A nanobody against a ribosomal protein L7Ae/L30e/S12e/Gadd45 domain

The surface covered by this nanobody consisted of a short strand, two flanking helices and neighbouring loops on a ribosomal protein L7Ae/L30e/S12e/Gadd45 domain-containing protein from Eubacteriales. All structures and binding outcomes here were computer predictions, and none was measured.

Target sequence: MKNPKIDAYIGFAARSRNCLGGFTGVEGAIKSKKAKLVIGDVLLKENTREKLQRMCQMHGVPIIYLEEPGSAAGKHNNLCLAILDHGLAQAIRKAYEAQGVKHDGKDR

Starting nanobody: QVQLQESGGGLVQAGGSLRLSCAASGGTFSNYSMGWFRQAPGKEREFVAASGWSGGSTYYADSVRGRFTISRDNAKNTVYLEMNSLKPEDTAVYYCAATPYDSRDYSNEEKYSFWGQGTQVTVSS

Modelled complex:
Amino acid sequence: MKNPKIDAYIGFAARSRNCLGGFTGVEGAIKSKKAKLVIGDVLLKENTREKLQRMCQMHGVPIIYLEEPGSAAGKHNNLCLAILDHGLAQAIRKAYEAQGVKHDGKDR
Amino acid sequence: QVQLQESGGGLVQAGGSLRLSCAASGGTFSNYSMGWFRQAPGKEREFVAASGWSGGSTYYADSVRGRFTISRDNAKNTVYLEMNSLKPEDTAVYYCAATPYDSRDYSNEEKYSFWGQGTQVTVSS
Repeated sequence: MKNPKIDAYIGFAARSRNCLGGFTGVEGAIKSKKAKLVIGDVLLKENTREKLQRMCQMHGVPIIYLEEPGSAAGKHNNLCLAILDHGLAQAIRKAYEAQGVKHDGKDR
Repeated sequence: QVQLQESGGGLVQAGGSLRLSCAASGGTFSNYSMGWFRQAPGKEREFVAASGWSGGSTYYADSVRGRFTISRDNAKNTVYLEMNSLKPEDTAVYYCAATPYDSRDYSNEEKYSFWGQGTQVTVSS
């Protein structure tokens, strides 16, 4: 499900040079501790998803998954992004939590 | 990295209450979703409850819904499990766990990177 508020924050991050796209750029941002939030596309292939998740776990970087995040950043072919600004990352995380999360367990 | 320490376990009569705490040190606590899991003797470890980064999103296993409440205090780097109306079936070692992502797999223990050593909860008849 698309969230216009999150898409707007991602677009702003891209326009303000606070967004990197593509696996290599995101990997570098995680390892250099510049990534404040990683956003994966729900369509990421399992192997790439697992590698991204492990890097985020190792470096303590929060990660979420969205539909077409690259499109929101003007990076249509990119399946993962790194948000480099703490404030924008916090705004995205807050909006993500507010929209709720689909569960394989009980809600609330 | 992040280290987790559970406390508050013990022996309690059926129908009683306990509050478990899990203190986190190292890392940035607010970057982690937190979960509680439990393992009874001779059984596989199972999901109990999870909390997103802020505590605004909470999730529960069917067996504890309405009886257990997960909460967190990011200023104190602590997550809690309030357990009410305890049953002998709740007897288990309770584990605190952490992961840097907020996903639909919060009940899947393989998604959690860091684990405490567990605290024993025993509910007597």

Residues are numbered sequentially along each chain, without an antibody scheme. At the start, the binder's CDR1 touched target Gly60, Pro62 and Arg93, CDR2 reached from the strand to target Glu97, and CDR3 hydrogen-bonded to the backbone of target Ile63. Each step made one mutation in the parent sequence, meaning the best design up to that point.

Arg104 to Lys, in CDR3, was predicted to be harmless, and the parent sequence stayed. The arginine had rested against target Lys102, and the lysine kept a positive charge near that same residue, so the swap probably did little to relieve any repulsion.

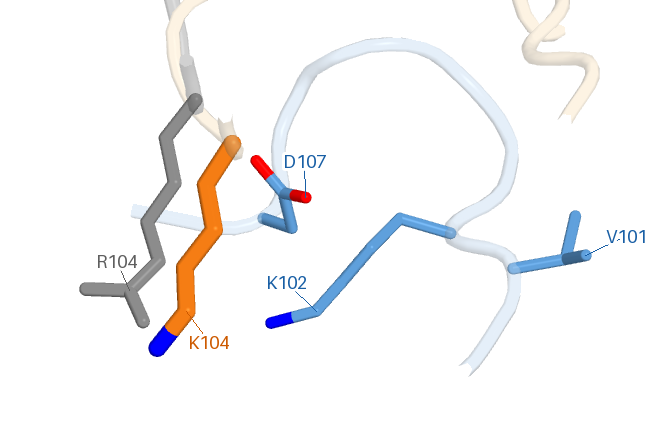
Binder Arg104 to Lys, with the old side chain gray, the new one orange, and target Val101, Lys102 and Asp107 blue. Here and below, any dashes link polar atoms that lie close in one sampled model; only those that persist from model to model count as bonds in the text.

Asn31 to Arg, in CDR1, sent computed binding far down and was discarded. The asparagine had lain against target Pro62 while hydrogen-bonding to target Arg93 and the Gly60 backbone. The mutant could not be placed reliably on the target. A long, positive side chain may have suited neither the space nor the nearby arginine.

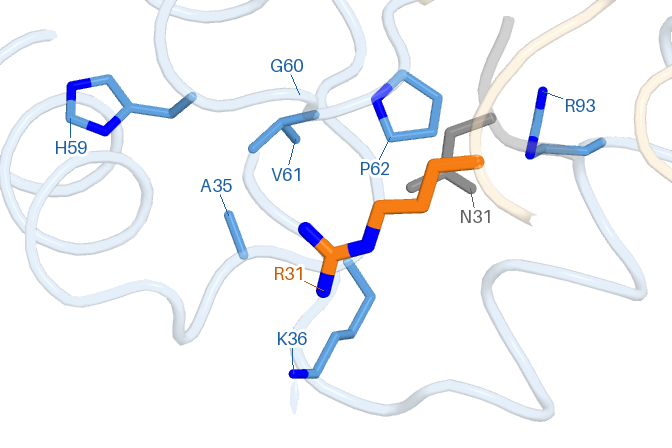
Binder Asn31 to Arg, with target Gly60, Pro62 and Arg93.

Pro100 to Tyr, in CDR3, left computed binding about level and was not kept. Like proline, tyrosine touched target Gln57 and paired its backbone with target Ile63. It also reached target Gly60, and binder Ser57 gained hydrogen bonds to target Glu97, but these additions brought no clear benefit.

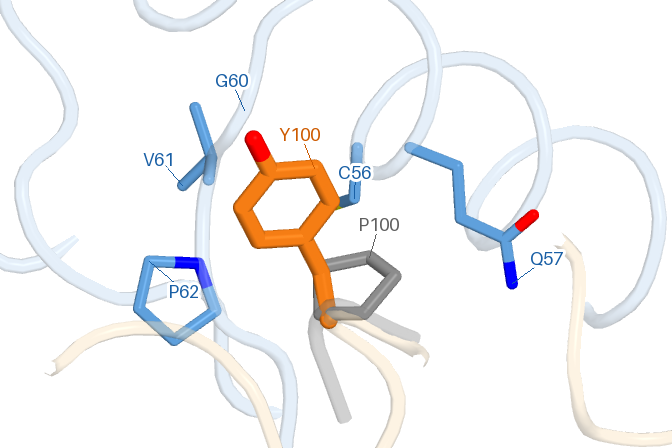
Binder Pro100 to Tyr, near target Cys56, Gln57 and Gly60.

Gly52 to Leu, in CDR2, was predicted to be harmful and was dropped. The glycine had only grazed target Glu97, yet with leucine the binding arrangement became uncertain. The loop may have needed glycine's small size or backbone freedom to position the adjacent binder Trp53.

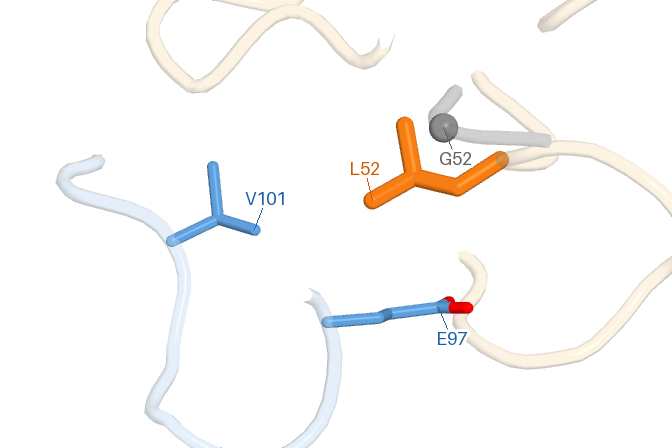
Binder Gly52 to Leu, beside target Glu97 and Val101.

Tyr106 to Arg, in CDR3, made little difference to computed binding, so the tyrosine stayed. It had brushed target Asp104, and the arginine found no lasting partner. An opposite charge nearby was evidently not enough to produce a salt bridge.

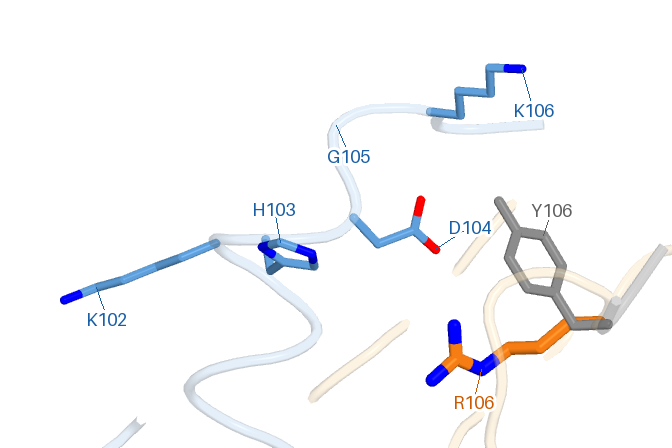
Binder Tyr106 to Arg, with the target stretch from Lys102 to Lys106.

With Tyr101 to Glu, in CDR3, computed binding went up, and the mutant became the parent sequence. Tyrosine had leaned on target Gln53 and Ile63. Glutamate kept both contacts, added a hydrogen bond to that glutamine and reached target Tyr65. Its carboxylate probably suited the polar amide, while its carbon stem could still lie along the strand.

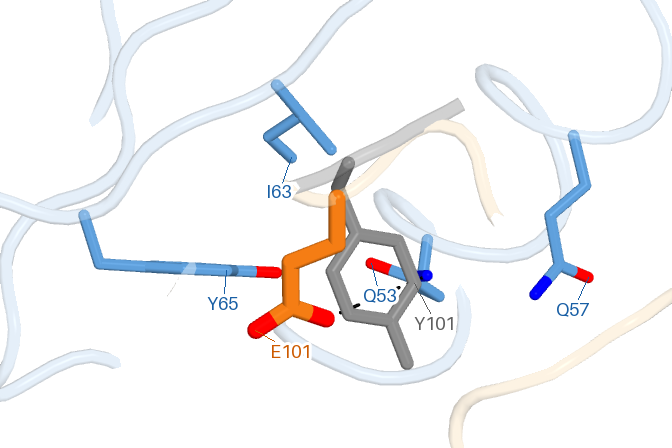
Binder Tyr101 to Glu, among target Gln53, Ile63 and Tyr65.

Ser54 to His, in CDR2, was predicted to be neutral and was not adopted. Histidine preserved serine's hydrogen bonds to target Glu97 and also touched target Arg93. The backbones of binder Gly55, Gly56 and Ser57 gained bonds to that glutamate, while binder Trp53 stopped packing against it, so gains and losses may have cancelled.

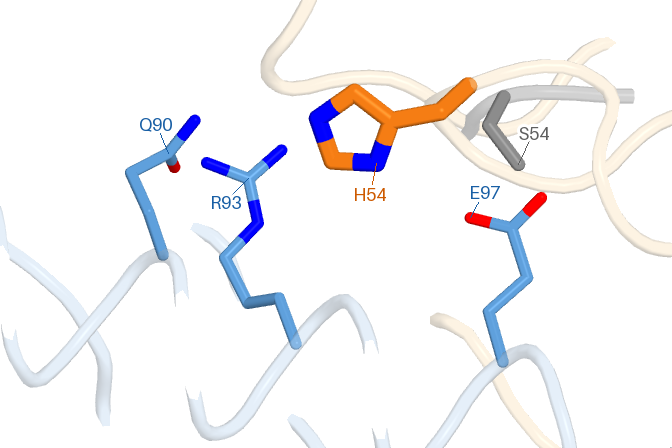
Binder Ser54 to His, with target Gln90, Arg93 and Glu97.

Trp53 to Gln, in CDR2, was predicted to be very harmful and was rejected. The tryptophan had spread across target Pro62, Ile64, Arg93 and Glu97, bridging strand and helix. No dependable complex emerged with glutamine, which was presumably too small and polar to cover this patch.

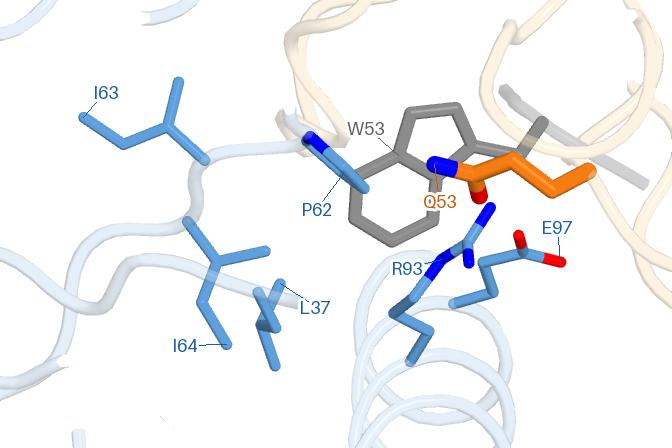
Binder Trp53 to Gln, facing target Pro62, Ile64, Arg93 and Glu97.

Asp102 to Pro, in CDR3, brought computed binding down and was not retained. Aspartate had touched target Tyr96, sat near the like charge of target Glu97 and formed a backbone hydrogen bond with target Ile63. Proline removed the charge and contacted target Ile64 and Tyr96, but the backbone bond vanished. Proline has no amide hydrogen to donate, which likely explained the loss.

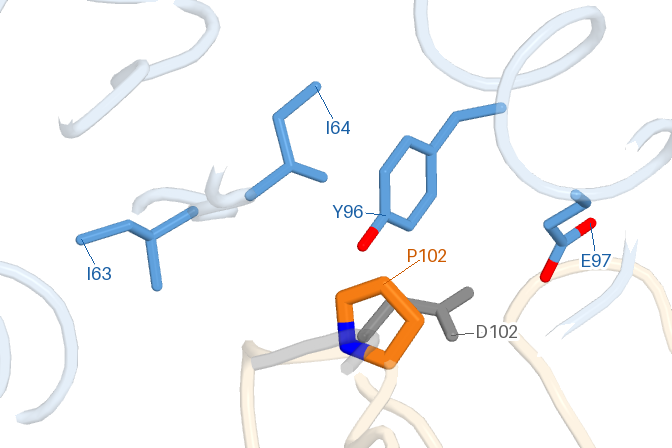
Binder Asp102 to Pro, with target Ile63, Ile64, Tyr96 and Glu97.

Ser57 to Asn, in CDR2, was predicted to be helpful and joined Glu101 in the parent sequence. Serine had scarcely reached target Glu97, whereas asparagine hydrogen-bonded to its backbone, perhaps thanks to its extra length. Binder Pro100 also gained a contact with target Cys56.

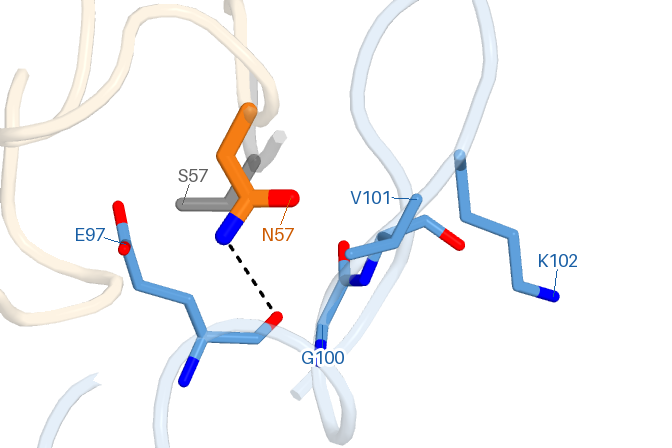
Binder Ser57 to Asn, near target Glu97, Gly100 and Val101.

Asp102 to Leu raised computed binding and was carried forward. Leucine kept the backbone bond to target Ile63, gave up one to target Tyr96, and settled against target Pro62 and Arg93. The likely advantage was replacing a negative charge near target Glu97 with nonpolar packing while, unlike proline, preserving the pairing with the strand.

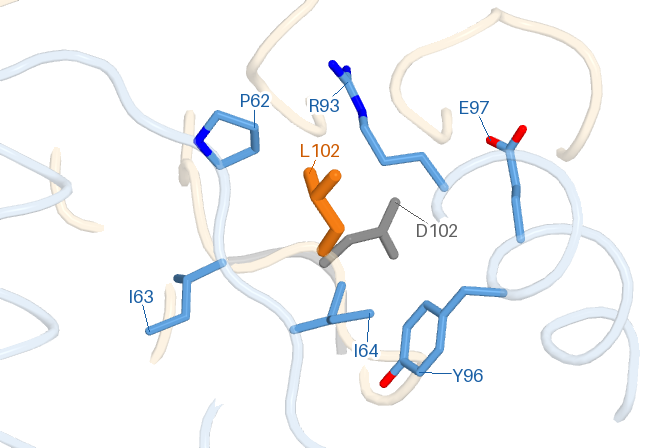
Binder Asp102 to Leu, among target Pro62, Ile63, Arg93, Tyr96 and Glu97.

After Tyr59 to Leu, in CDR2, computed binding fell steeply, and the parent sequence stood. Tyrosine had made only glancing contact with target Val101 and Asp104, and leucine made none consistently. These contacts did not explain so large a drop.

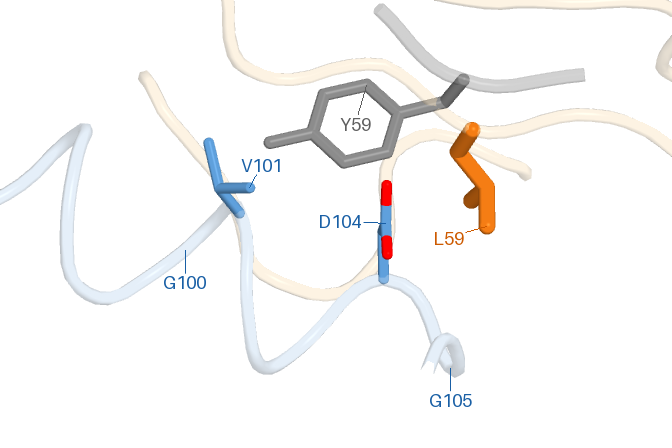
Binder Tyr59 to Leu, beside target Val101 and Asp104.

Asn57 to Ser, which restored the starting residue, was predicted to be helpful and entered the parent sequence. Asparagine had touched target Glu97 and bonded to its backbone, while serine now bonded to that residue through both its own backbone and its hydroxyl. Hydrogen bonds also appeared from binder Gly56 to target Glu97, binder Tyr59 to the target Val101 backbone, and binder Lys111 to target Gln53. Only Leu102 had been introduced since the opposite mutation helped, suggesting that the preference at this CDR2 position depended on CDR3.

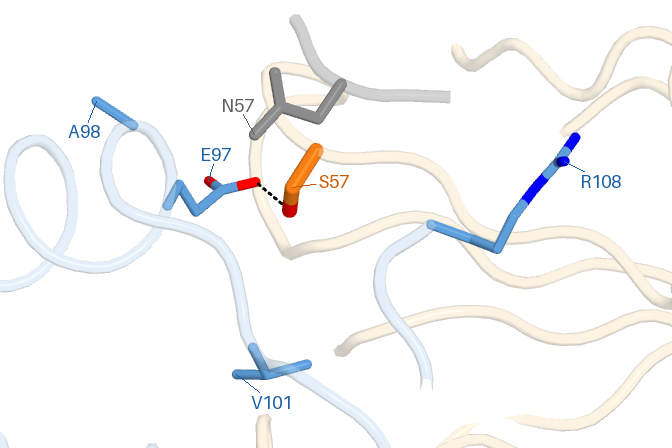
Binder Asn57 to Ser, with target Glu97, Ala98, Val101 and Arg108.

Ser113 to Gln, in CDR3, was harmless in the prediction and was not taken further. Both residues lay against target Gln57. A salt bridge formed between binder Glu101 and target Arg49, with no evident net gain.

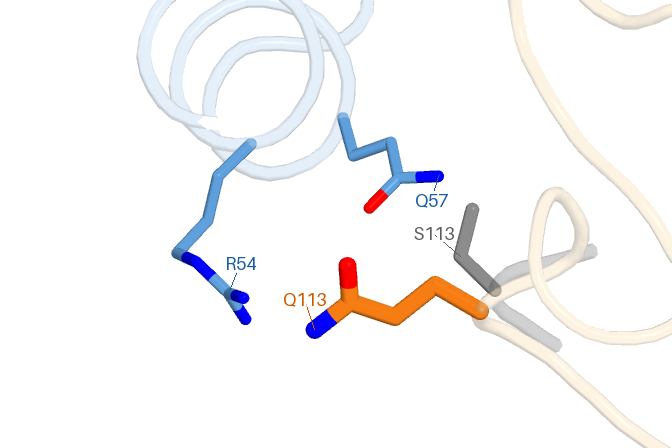
Binder Ser113 to Gln, near target Arg54 and Gln57.

Asn31 to Val drove computed binding sharply down and was set aside. Valine still touched target Gly60 and Pro62 but could not make asparagine's hydrogen bonds to target Gly60 and Arg93. The recently gained bonds from binder Gly56, Tyr59 and Lys111 also disappeared, although binder Phe114 met target Gln57. Together with the arginine step, this pointed to a need for a compact, neutral hydrogen-bonding group.

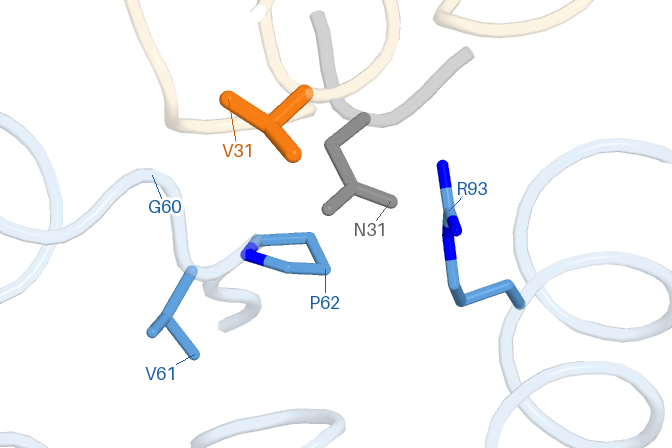
Binder Asn31 to Val, with target Gly60, Val61, Pro62 and Arg93.

Pro100 to Lys was predicted to be strongly harmful, so proline remained. It had nestled against target Cys56 and Gln57 and bonded to the target Ile63 backbone, whereas the lysine mutant had no well-defined placement. Since bulky tyrosine had been tolerated in an earlier parent sequence, charge seemed a likelier cause than size.

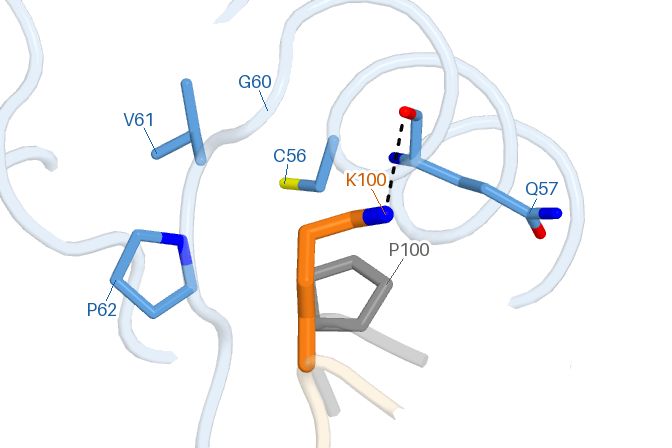
Binder Pro100 to Lys, beside target Cys56, Gln57 and Gly60.

With Leu102 to Tyr, computed binding went far down, and leucine was retained. In this parent sequence, leucine lay against target Tyr96 and Glu97, with backbone bonds to target Ile63 and Tyr96. Tyrosine kept most of this and reached target Val101, but lost the bond to Tyr96. Target Glu97 also lost its packing with binder Trp53 and its bonds to the backbones of binder Gly56 and Ser57, so the larger ring may have crowded CDR2 away.

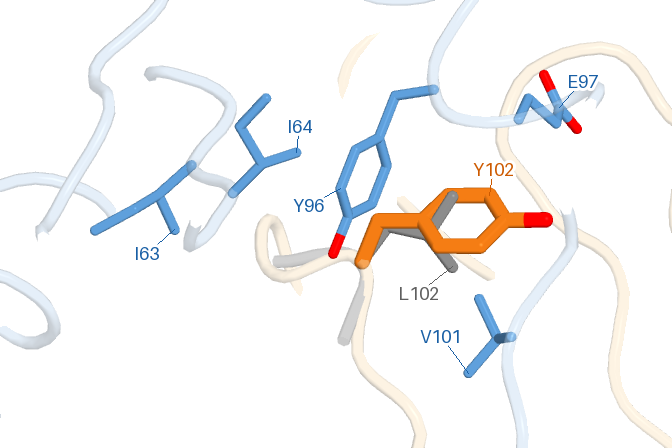
Binder Leu102 to Tyr, among target Ile63, Tyr96, Glu97 and Val101.

The best design came from the Asn57 to Ser step. It differed from the start only by Tyr101 to Glu and Asp102 to Leu, and it had far better predicted binding and a confidently modelled interface.

Final nanobody: QVQLQESGGGLVQAGGSLRLSCAASGGTFSNYSMGWFRQAPGKEREFVAASGWSGGSTYYADSVRGRFTISRDNAKNTVYLEMNSLKPEDTAVYYCAATPELSRDYSNEEKYSFWGQGTQVTVSS

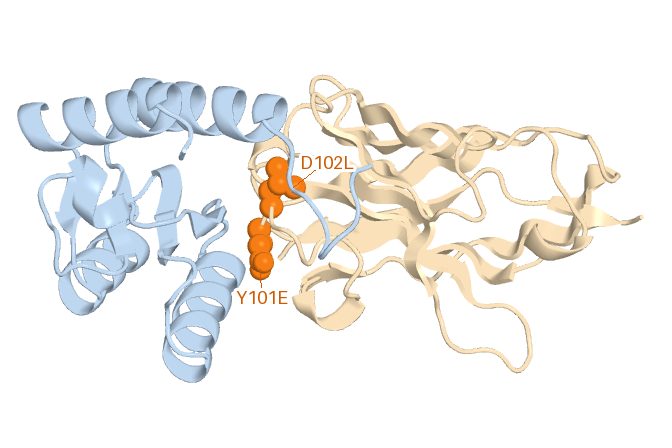
The whole final complex, with the target pale blue, the binder pale orange, and the changed binder side chains Glu101 and Leu102 as orange spheres.

The predictions favored a binder that paired the backbone of its positions 100 and 102 with target Ile63. Along that stretch they preferred an uncharged ring such as proline at 100, glutamate at 101 facing target Gln53, and a medium-sized nonpolar residue with a free backbone amide at 102. They also favored binder Trp53 over target Pro62 and Ile64, binder Asn31 between target Gly60 and Arg93, and CDR2 hydrogen bonds around target Glu97, with serine at binder position 57 once Leu102 was present. On the binder, they disfavored leucine in place of Gly52 or Tyr59, glutamine at 53, arginine or valine at 31, lysine at 100, and proline or tyrosine at 102.